# Editing a minibinder against a polymerase nucleotidyl transferase domain

The target was the polymerase nucleotidyl transferase domain-containing protein from Eubacteriales.

Target sequence: MPQTSNRVNEIVRQYLSALSQNGVPIQAAYLFGSQAKGTAGPYSDIDLIVISKAFKDMPQWRRWEILGDALAEVMEPIEVRGYTPEEIDQAQKQRAGFLYEILSGPETVEYRL

Starting minibinder: DDDDEEDESMYVVFDPERNELRFYLKPGDDAFEFTLDLGGPRDDYAEFFRRFRRELEEYLRRRR

A model of the two together, with the target as the first chain:
């Protein structure tokens, strides 16, 4: 598969670094959607999933606040969702649903940190 | 039953044209959206997140 553009990769790494600097350890991230498929236009958002153990011990609104704080730092057009490793494991065991389809998608790009 | 369909999506987006964060919860239909203007006074952020938390908790309560 062709690689995601260097600019998109840099933006993703910027965002993940901002989360890590804010005390949110990142186990993995996945790029999906038009950027991952190579069908993105010049104004397409970056569709990202972030996986962190830190999300397990906090209320759901805190997860959104943390994701948003990092977005306000980098100010790039990212659409981001956050999950725990346990939520990922459960989706893979169920072998169905939105999250499973993203994780099993042939165009999905994994970032390891 | 077969309850393995579309997962509930919680996500946040930065809109560079409006300099805004938008917080979404979309379980198939647009059900919850909350917007923070990043150009506003910093003193408003604490009030914004209190309202955001209250509205989100109310929304989630209704869905149970």
């Amino acid at each position: 598969m062709p690689q995601t553009s260097n600019r998109v990769n840099e933006i993703v790494r910027q965002y993940l670094s901002a989360l890590s600097q804010n005390g949110v350890p990142i186990q993995a991230a996945y790029l999906f959607g038009s950027q991952a498929k190579g069908t993105a236009g010049p104004y397409s958002d970056i569709d990202l999933i972030v996986i962190s153990k830190a999300f397990k011990d906090m209320p759901q609104w805190r997860r959104w606040e943390i994701l948003g704080d990092a977005l306000a730092e980098v100010m790039e057009p990212i659409e981001v969702r956050g999950y725990t490793p346990e939520e990922i494991d459960q989706a893979q065991k169920q072998r169905a649903g939105f999250l499973y389809e993203i994780l099993s998608g042939p165009e999905t790009v994994e970032y390891r940190l | 039953d077969d309850d393995d369909e579309e997962d509930e999506s919680m996500y946040v987006v930065f809109d560079p044209e409006r300099n805004e964060l938008r917080f979404y919860l979309k379980p198939g239909d647009d059900a919850f959206e909350f917007t923070l203007d990043l150009g506003g006074p910093r003193d408003d952020y604490a009030e914004f997140f209190r309202r955001f938390r209250r509205e989100l908790e109310e929304y989630l309560r209704r869905r149970r």

All structures and binding outcomes here were computed, and none was measured.

## Step 1: E17->R

We began with E17->R in a binder loop, and it was predicted to be neutral. Neither glutamate nor arginine made steady contact with the target, so the reversed charge had no obvious partner. Elsewhere, binder M10 lost touch with target Q60. The starting design remained our baseline.

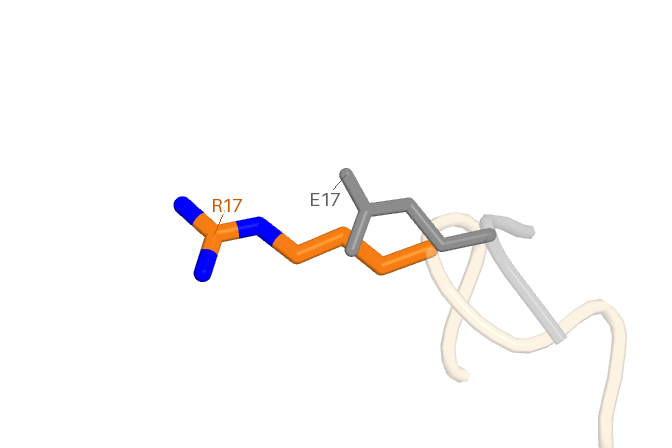
E17->R, with the old side chain gray and the new one orange; target residues, blue in these close-ups, are too distant to appear here. These views use one predicted model apiece and draw its polar contacts as dashes; the text goes by what most predictions agree on, which may be fewer bonds.

## Step 2: F52->V

F52->V, in the binder's helix, was expected to enhance affinity. Like the phenylalanine, the valine rested against target W64. But binder F34 and F49 now reached that tryptophan too, and binder Y45 gained a hydrogen bond to the backbone of target D69. Perhaps the smaller side chain let its neighbors settle closer. This became the baseline.

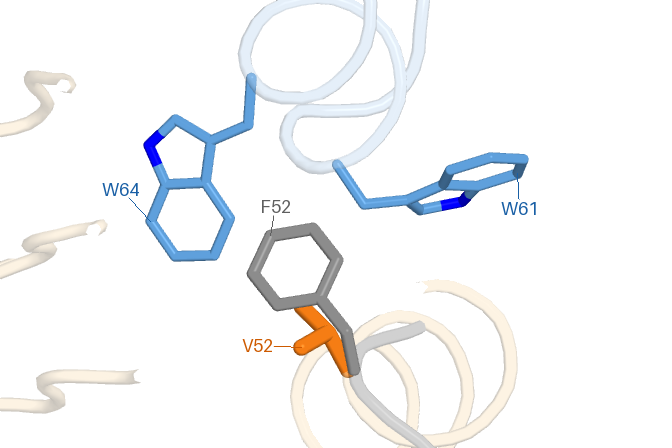
F52->V with target W61 and W64.

## Step 3: F49->L

One helical turn away, F49->L was predicted to be deleterious. The phenylalanine had lain against target W64 and E65, and with leucine the complex could no longer be modelled reliably. Leucine is also hydrophobic, so the likely loss was the ring's broad, flat surface. We kept F49.

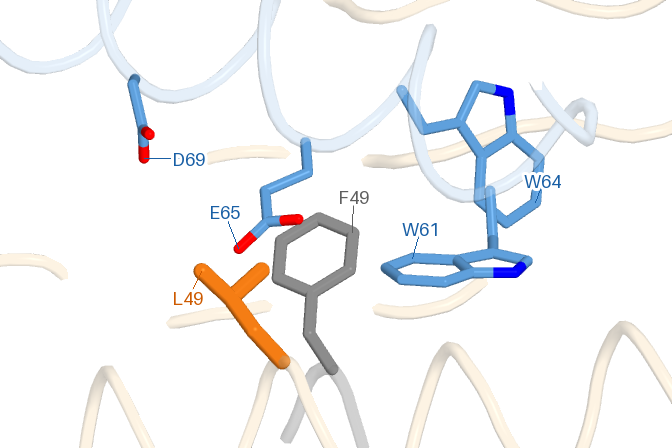
F49->L with target W61, W64, E65 and D69.

## Step 4: V12->L

In the binder's first strand, V12->L was computed to be favorable. In the baseline, valine touched target W64, while leucine extended to target L67 and L71 as well and kept the backbone hydrogen bond with target V80. The longer side chain seemed to fill this hydrophobic patch better.

Binder M10 also gained a backbone hydrogen bond to target R81, and binder Y45 a further bond to target D69. Some contacts went, including binder L25 against target W64. L12 joined the baseline.

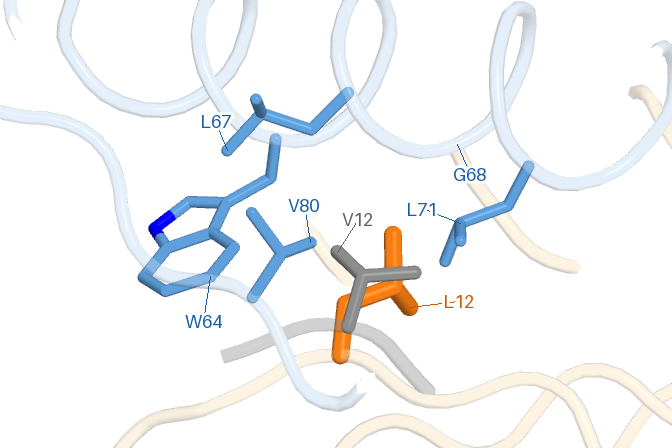
V12->L with target W64, L67, G68, L71 and V80.

## Step 5: F14->Y and R53->K

Together, F14->Y in the first strand and R53->K in the helix were predicted to leave affinity about the same. Tyrosine kept the phenylalanine's contacts with target L71, M75 and E76, along with the backbone hydrogen bond to target I78. Lysine lay against target W61, as arginine had. Both swaps preserved the basic chemistry, and the baseline stood.

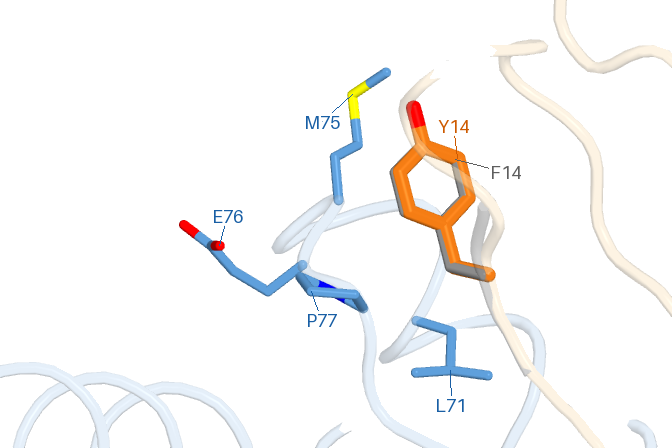
F14->Y with target L71, M75, E76 and P77.

## Step 6: F49->L and R53->Y

The helix edits F49->L and R53->Y were expected to reduce affinity sharply. F49 had covered target W64 and E65, and R53 had met target W61, but the variant had no dependable binding pose. Leucine had already been unfavorable alone on an earlier baseline. Tyrosine may have added to the damage, though this pair could not establish that. We kept neither.

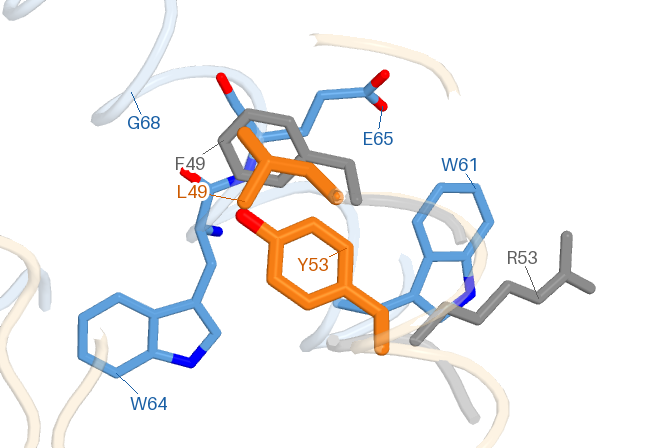
R53->Y and F49->L, laid onto the earlier design's pose, with target W61, W64, E65 and G68.

## Step 7: V13->R and L56->S

V13->R in the first strand, paired with L56->S in the helix, was predicted to be beneficial. Valine had touched target I78 and E79. Arginine stayed against E79 and formed a salt bridge with target D45, a natural match for this acidic spot.

Serine, meanwhile, only grazed target W61 and W64, where leucine had rested on target Q60 and W61. Binder V52 regained contact with target W64, and binder Y45 lost its bond to the backbone of target D69. The salt bridge was a tempting explanation, but neither edit was tested alone. Both entered the baseline.

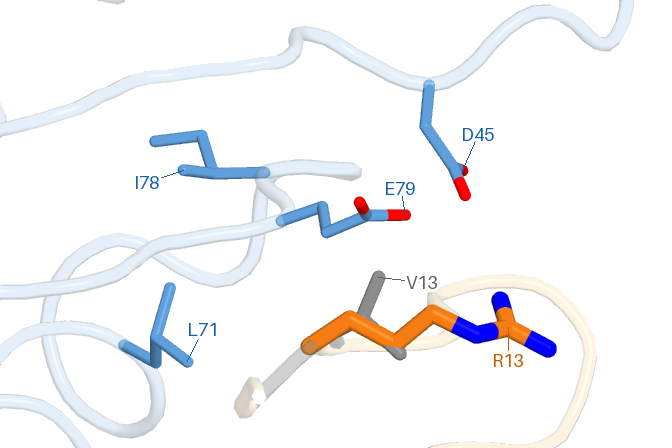
V13->R with target D45, L71, I78 and E79.

## Step 8: F14->Y, E17->R and R53->K

Combining F14->Y, E17->R and R53->K was computed to be favorable. Y14 preserved the contacts with target L71, M75, E76 and I78, and K53 stayed on target W61. In the binder loop, E17 had by now come to lie against target Y43, which arginine merely brushed.

These contacts did not explain the gain. The same edits had looked neutral in steps 1 and 5, so the combination or the changed background may have mattered. All three were carried forward.

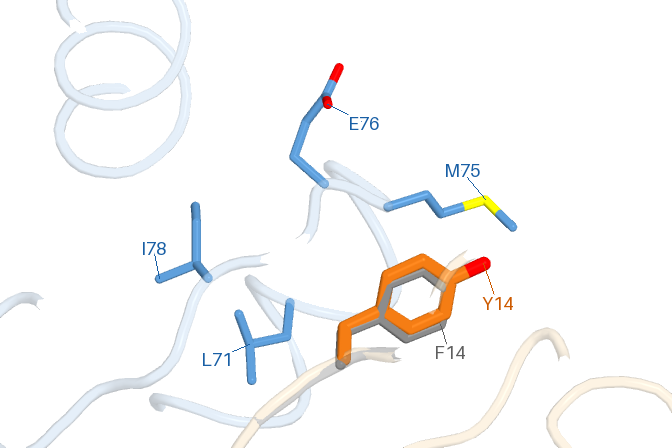
F14->Y with target L71, M75, E76 and I78.

## Step 9: L60->F

Near the end of the binder's helix, L60->F was predicted to be harmful. Both side chains met target Q60, so the ring found no new partner, although binder Y45 recovered its bond to the backbone of target D69. The extra bulk may have fitted poorly, but the contacts gave no clear cause. L60 stayed.

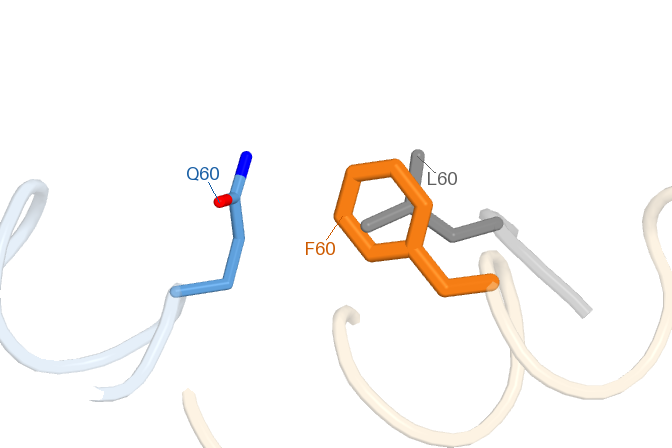
L60->F with target Q60.

## Step 10: E6->P

E6->P, in the binder's acidic N-terminal tail, was predicted to be harmless. Glutamate had no steady target contact, and proline only skimmed target F98. Restricting the backbone here apparently offered little, and the baseline was unchanged.

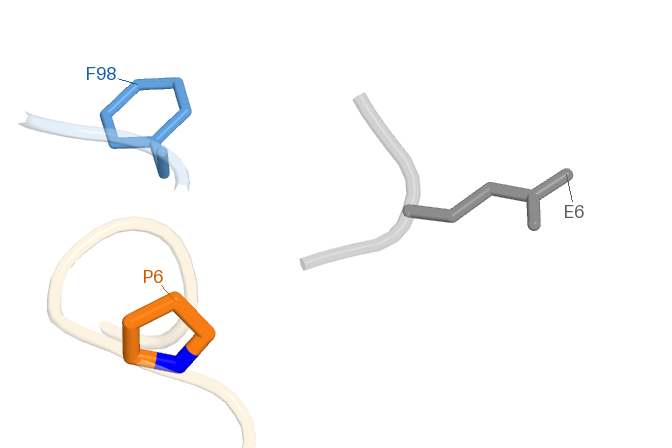
E6->P with target F98, the old binder laid onto the new pose.

## Step 11: E5->I

Next door, E5->I was expected to have little effect on affinity. Glutamate already touched target F98, and isoleucine reached target F32 as well. A hydrophobic side chain suits those rings, but a contact from a probably flexible tail may be worth little. We retained E5.

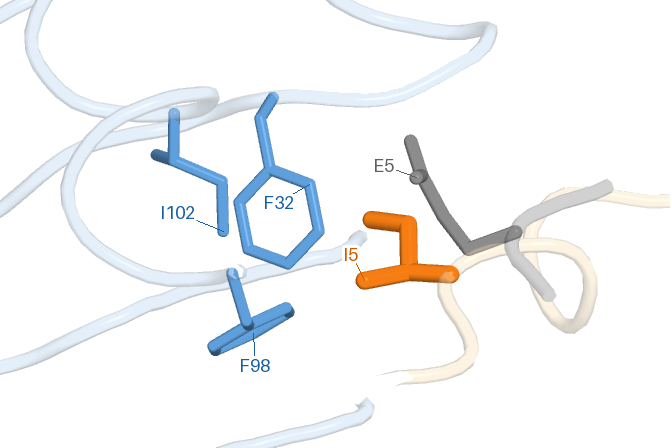
E5->I with target F32, F98 and I102.

## Step 12: S9->Q

The prediction for S9->Q, early in the binder's first strand, was neutral. Neither serine nor the longer glutamine engaged the target consistently, so one polar residue seemed to serve as well as the other. The baseline kept S9.

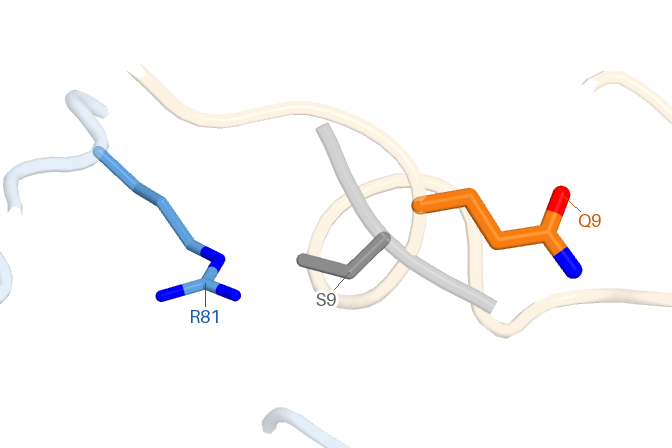
S9->Q with target R81.

## Step 13: S9->E and F49->W

S9->E in the strand and F49->W in the helix were jointly computed to be unfavorable. Position 9 still had no steady partner. Tryptophan met target W64, E65 and G68, just as phenylalanine had. The larger ring may have crowded the target helix, though the added negative charge could also have contributed. Both edits were dropped.

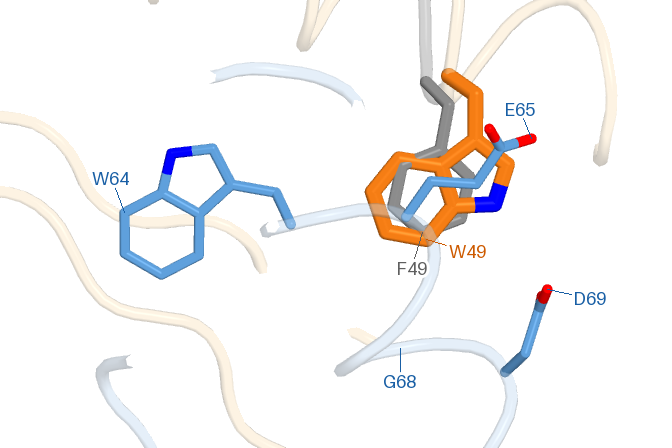
F49->W with target W64, E65, G68 and D69.

## Step 14: D4->E

Back in the binder's tail, D4->E was predicted to be neutral. It kept the charge and added a methylene group, and neither version held any lasting contact with the target. The baseline stood.

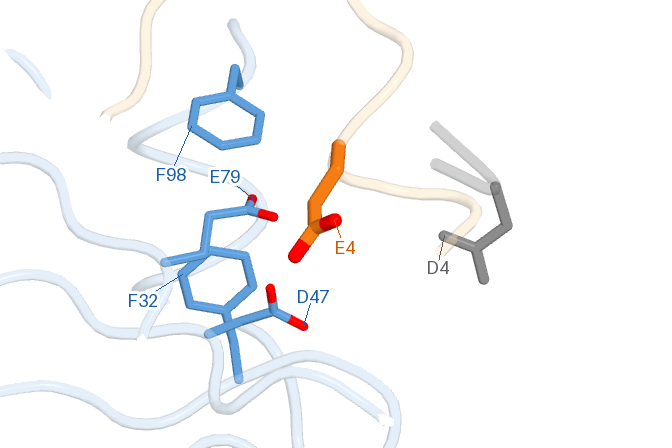
D4->E with target F32, D47, E79 and F98, the old binder laid onto the new pose.

## Step 15: M10->A and G39->N

M10->A in the first strand, with G39->N in a loop, was expected to reduce affinity. Alanine kept the contact with target W64 and the backbone hydrogen bond to target R81, but offers far less nonpolar surface than methionine. Binder position 39 had no steady contact either way, though replacing glycine can strain a loop. Either edit could have been responsible, and we kept neither.

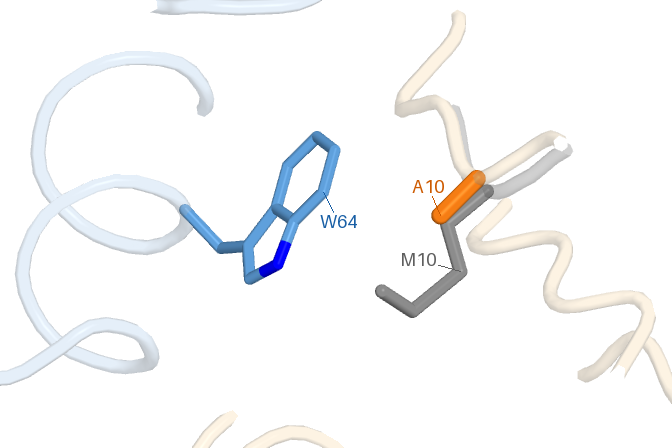
M10->A with target W64.

## Step 16: K53->V

K53->V, in the binder's helix, was predicted to be strongly deleterious. Valine still touched target W61, but binder L60 lost contact with target Q60. Lysine and arginine can both lay a long, positively charged side chain across an aromatic ring. Valine cannot, and its branching also suits helices poorly, which may have added to the cost. K53 remained.

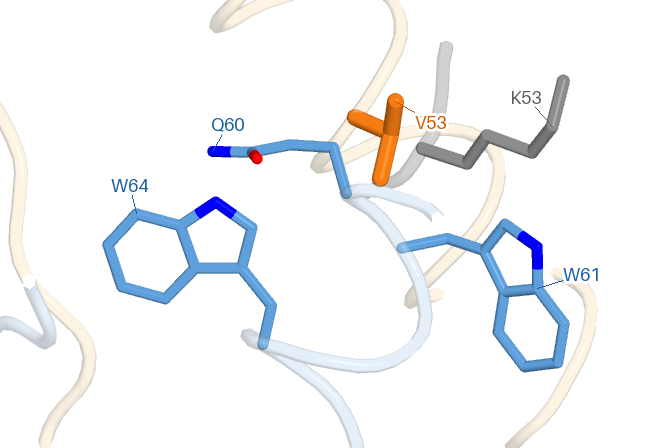
K53->V with target Q60, W61 and W64.

## Step 17: M10->A and L60->F

Pairing M10->A with L60->F was predicted to be harmful. Alanine again held on to target W64 and R81, and phenylalanine to target Q60. Binder R13 gained packing against target D45, while binder L21 lost touch with target G68. Since L60->F had been unfavorable alone, this step could not establish a cost for alanine. The baseline was unchanged.

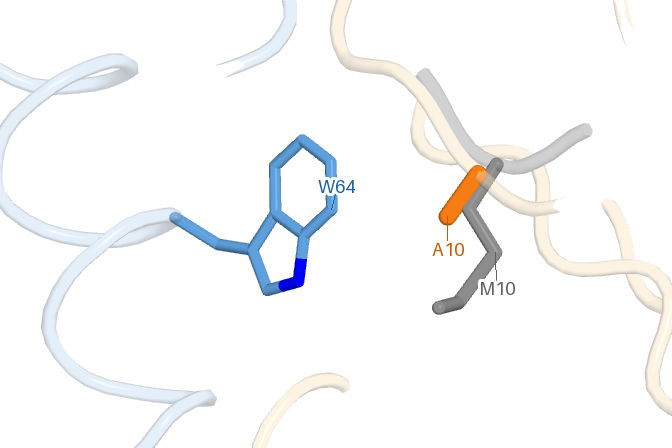
M10->A with target W64.

## Step 18: D2->Y, L21->I and D44->R

D2->Y in the tail, L21->I in the second strand and D44->R in the helix were together computed to be highly unfavorable. Binder positions 2 and 44 had no steady target contact before or after. Leucine had met target G68 and L71, whereas isoleucine met target L71 and A72.

Binder L12 shifted from target W64 to target V80, binder Y45 lost its hydrogen bond to target D69, and binder L60 left target Q60. New contacts from binder M10 and F34 apparently did not compensate. Isoleucine's different branching may have disturbed the packing, but no edit was isolated. All three were discarded.

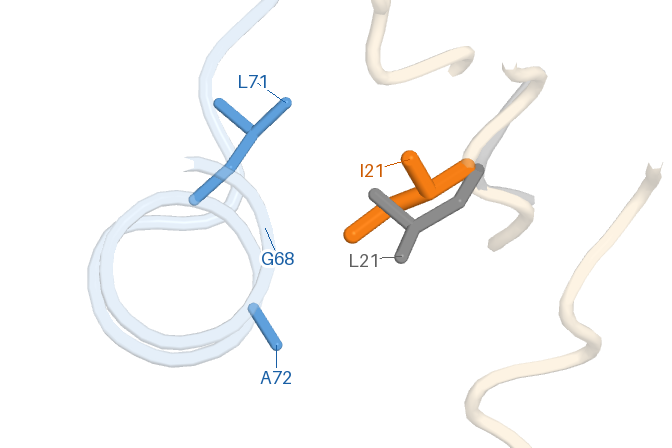
L21->I with target G68, L71 and A72.

## What the predictions favored

The best design came from step 8 and carried V12->L, V13->R, F14->Y, E17->R, F52->V, R53->K and L56->S. Its interface was modelled with confidence, and it was predicted to bind far better than the starting design.

Final minibinder: DDDDEEDESMYLRYDPRRNELRFYLKPGDDAFEFTLDLGGPRDDYAEFFRRVKRESEEYLRRRR

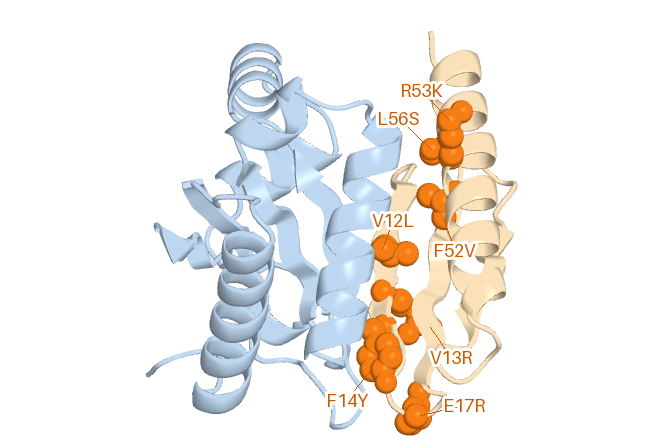
The final complex, with the target pale blue, the binder pale orange and side chains that differ from the start as orange spheres.

The predictions favored a binder strand hydrogen-bonded, through positions 10, 12 and 14, to target R81, V80 and I78. Leucine was preferred over valine at binder position 12, where it reached target W64, L67 and L71. An aromatic ring at 14 and leucine at 21 also covered target L71, and methionine at 10 lay against target W64. Arginine at 13 complemented target D45 and E79, though its benefit was seen only alongside S56.

On the binder's helix, the predictions favored phenylalanine at 49 and the smaller valine at 52 against target W64, a long basic side chain at 53 against target W61, and leucine at 60 against target Q60. Binder Y45 supplied a hydrogen bond to target D69, while single edits in the tail made little difference.

The clearest things to avoid, by these predictions, were leucine at binder position 49, valine at 53 and phenylalanine at 60. Alanine at 10, isoleucine at 21, tryptophan at 49 and tyrosine at 53 also warranted caution, although each appeared only in unfavorable combinations and was never tested alone.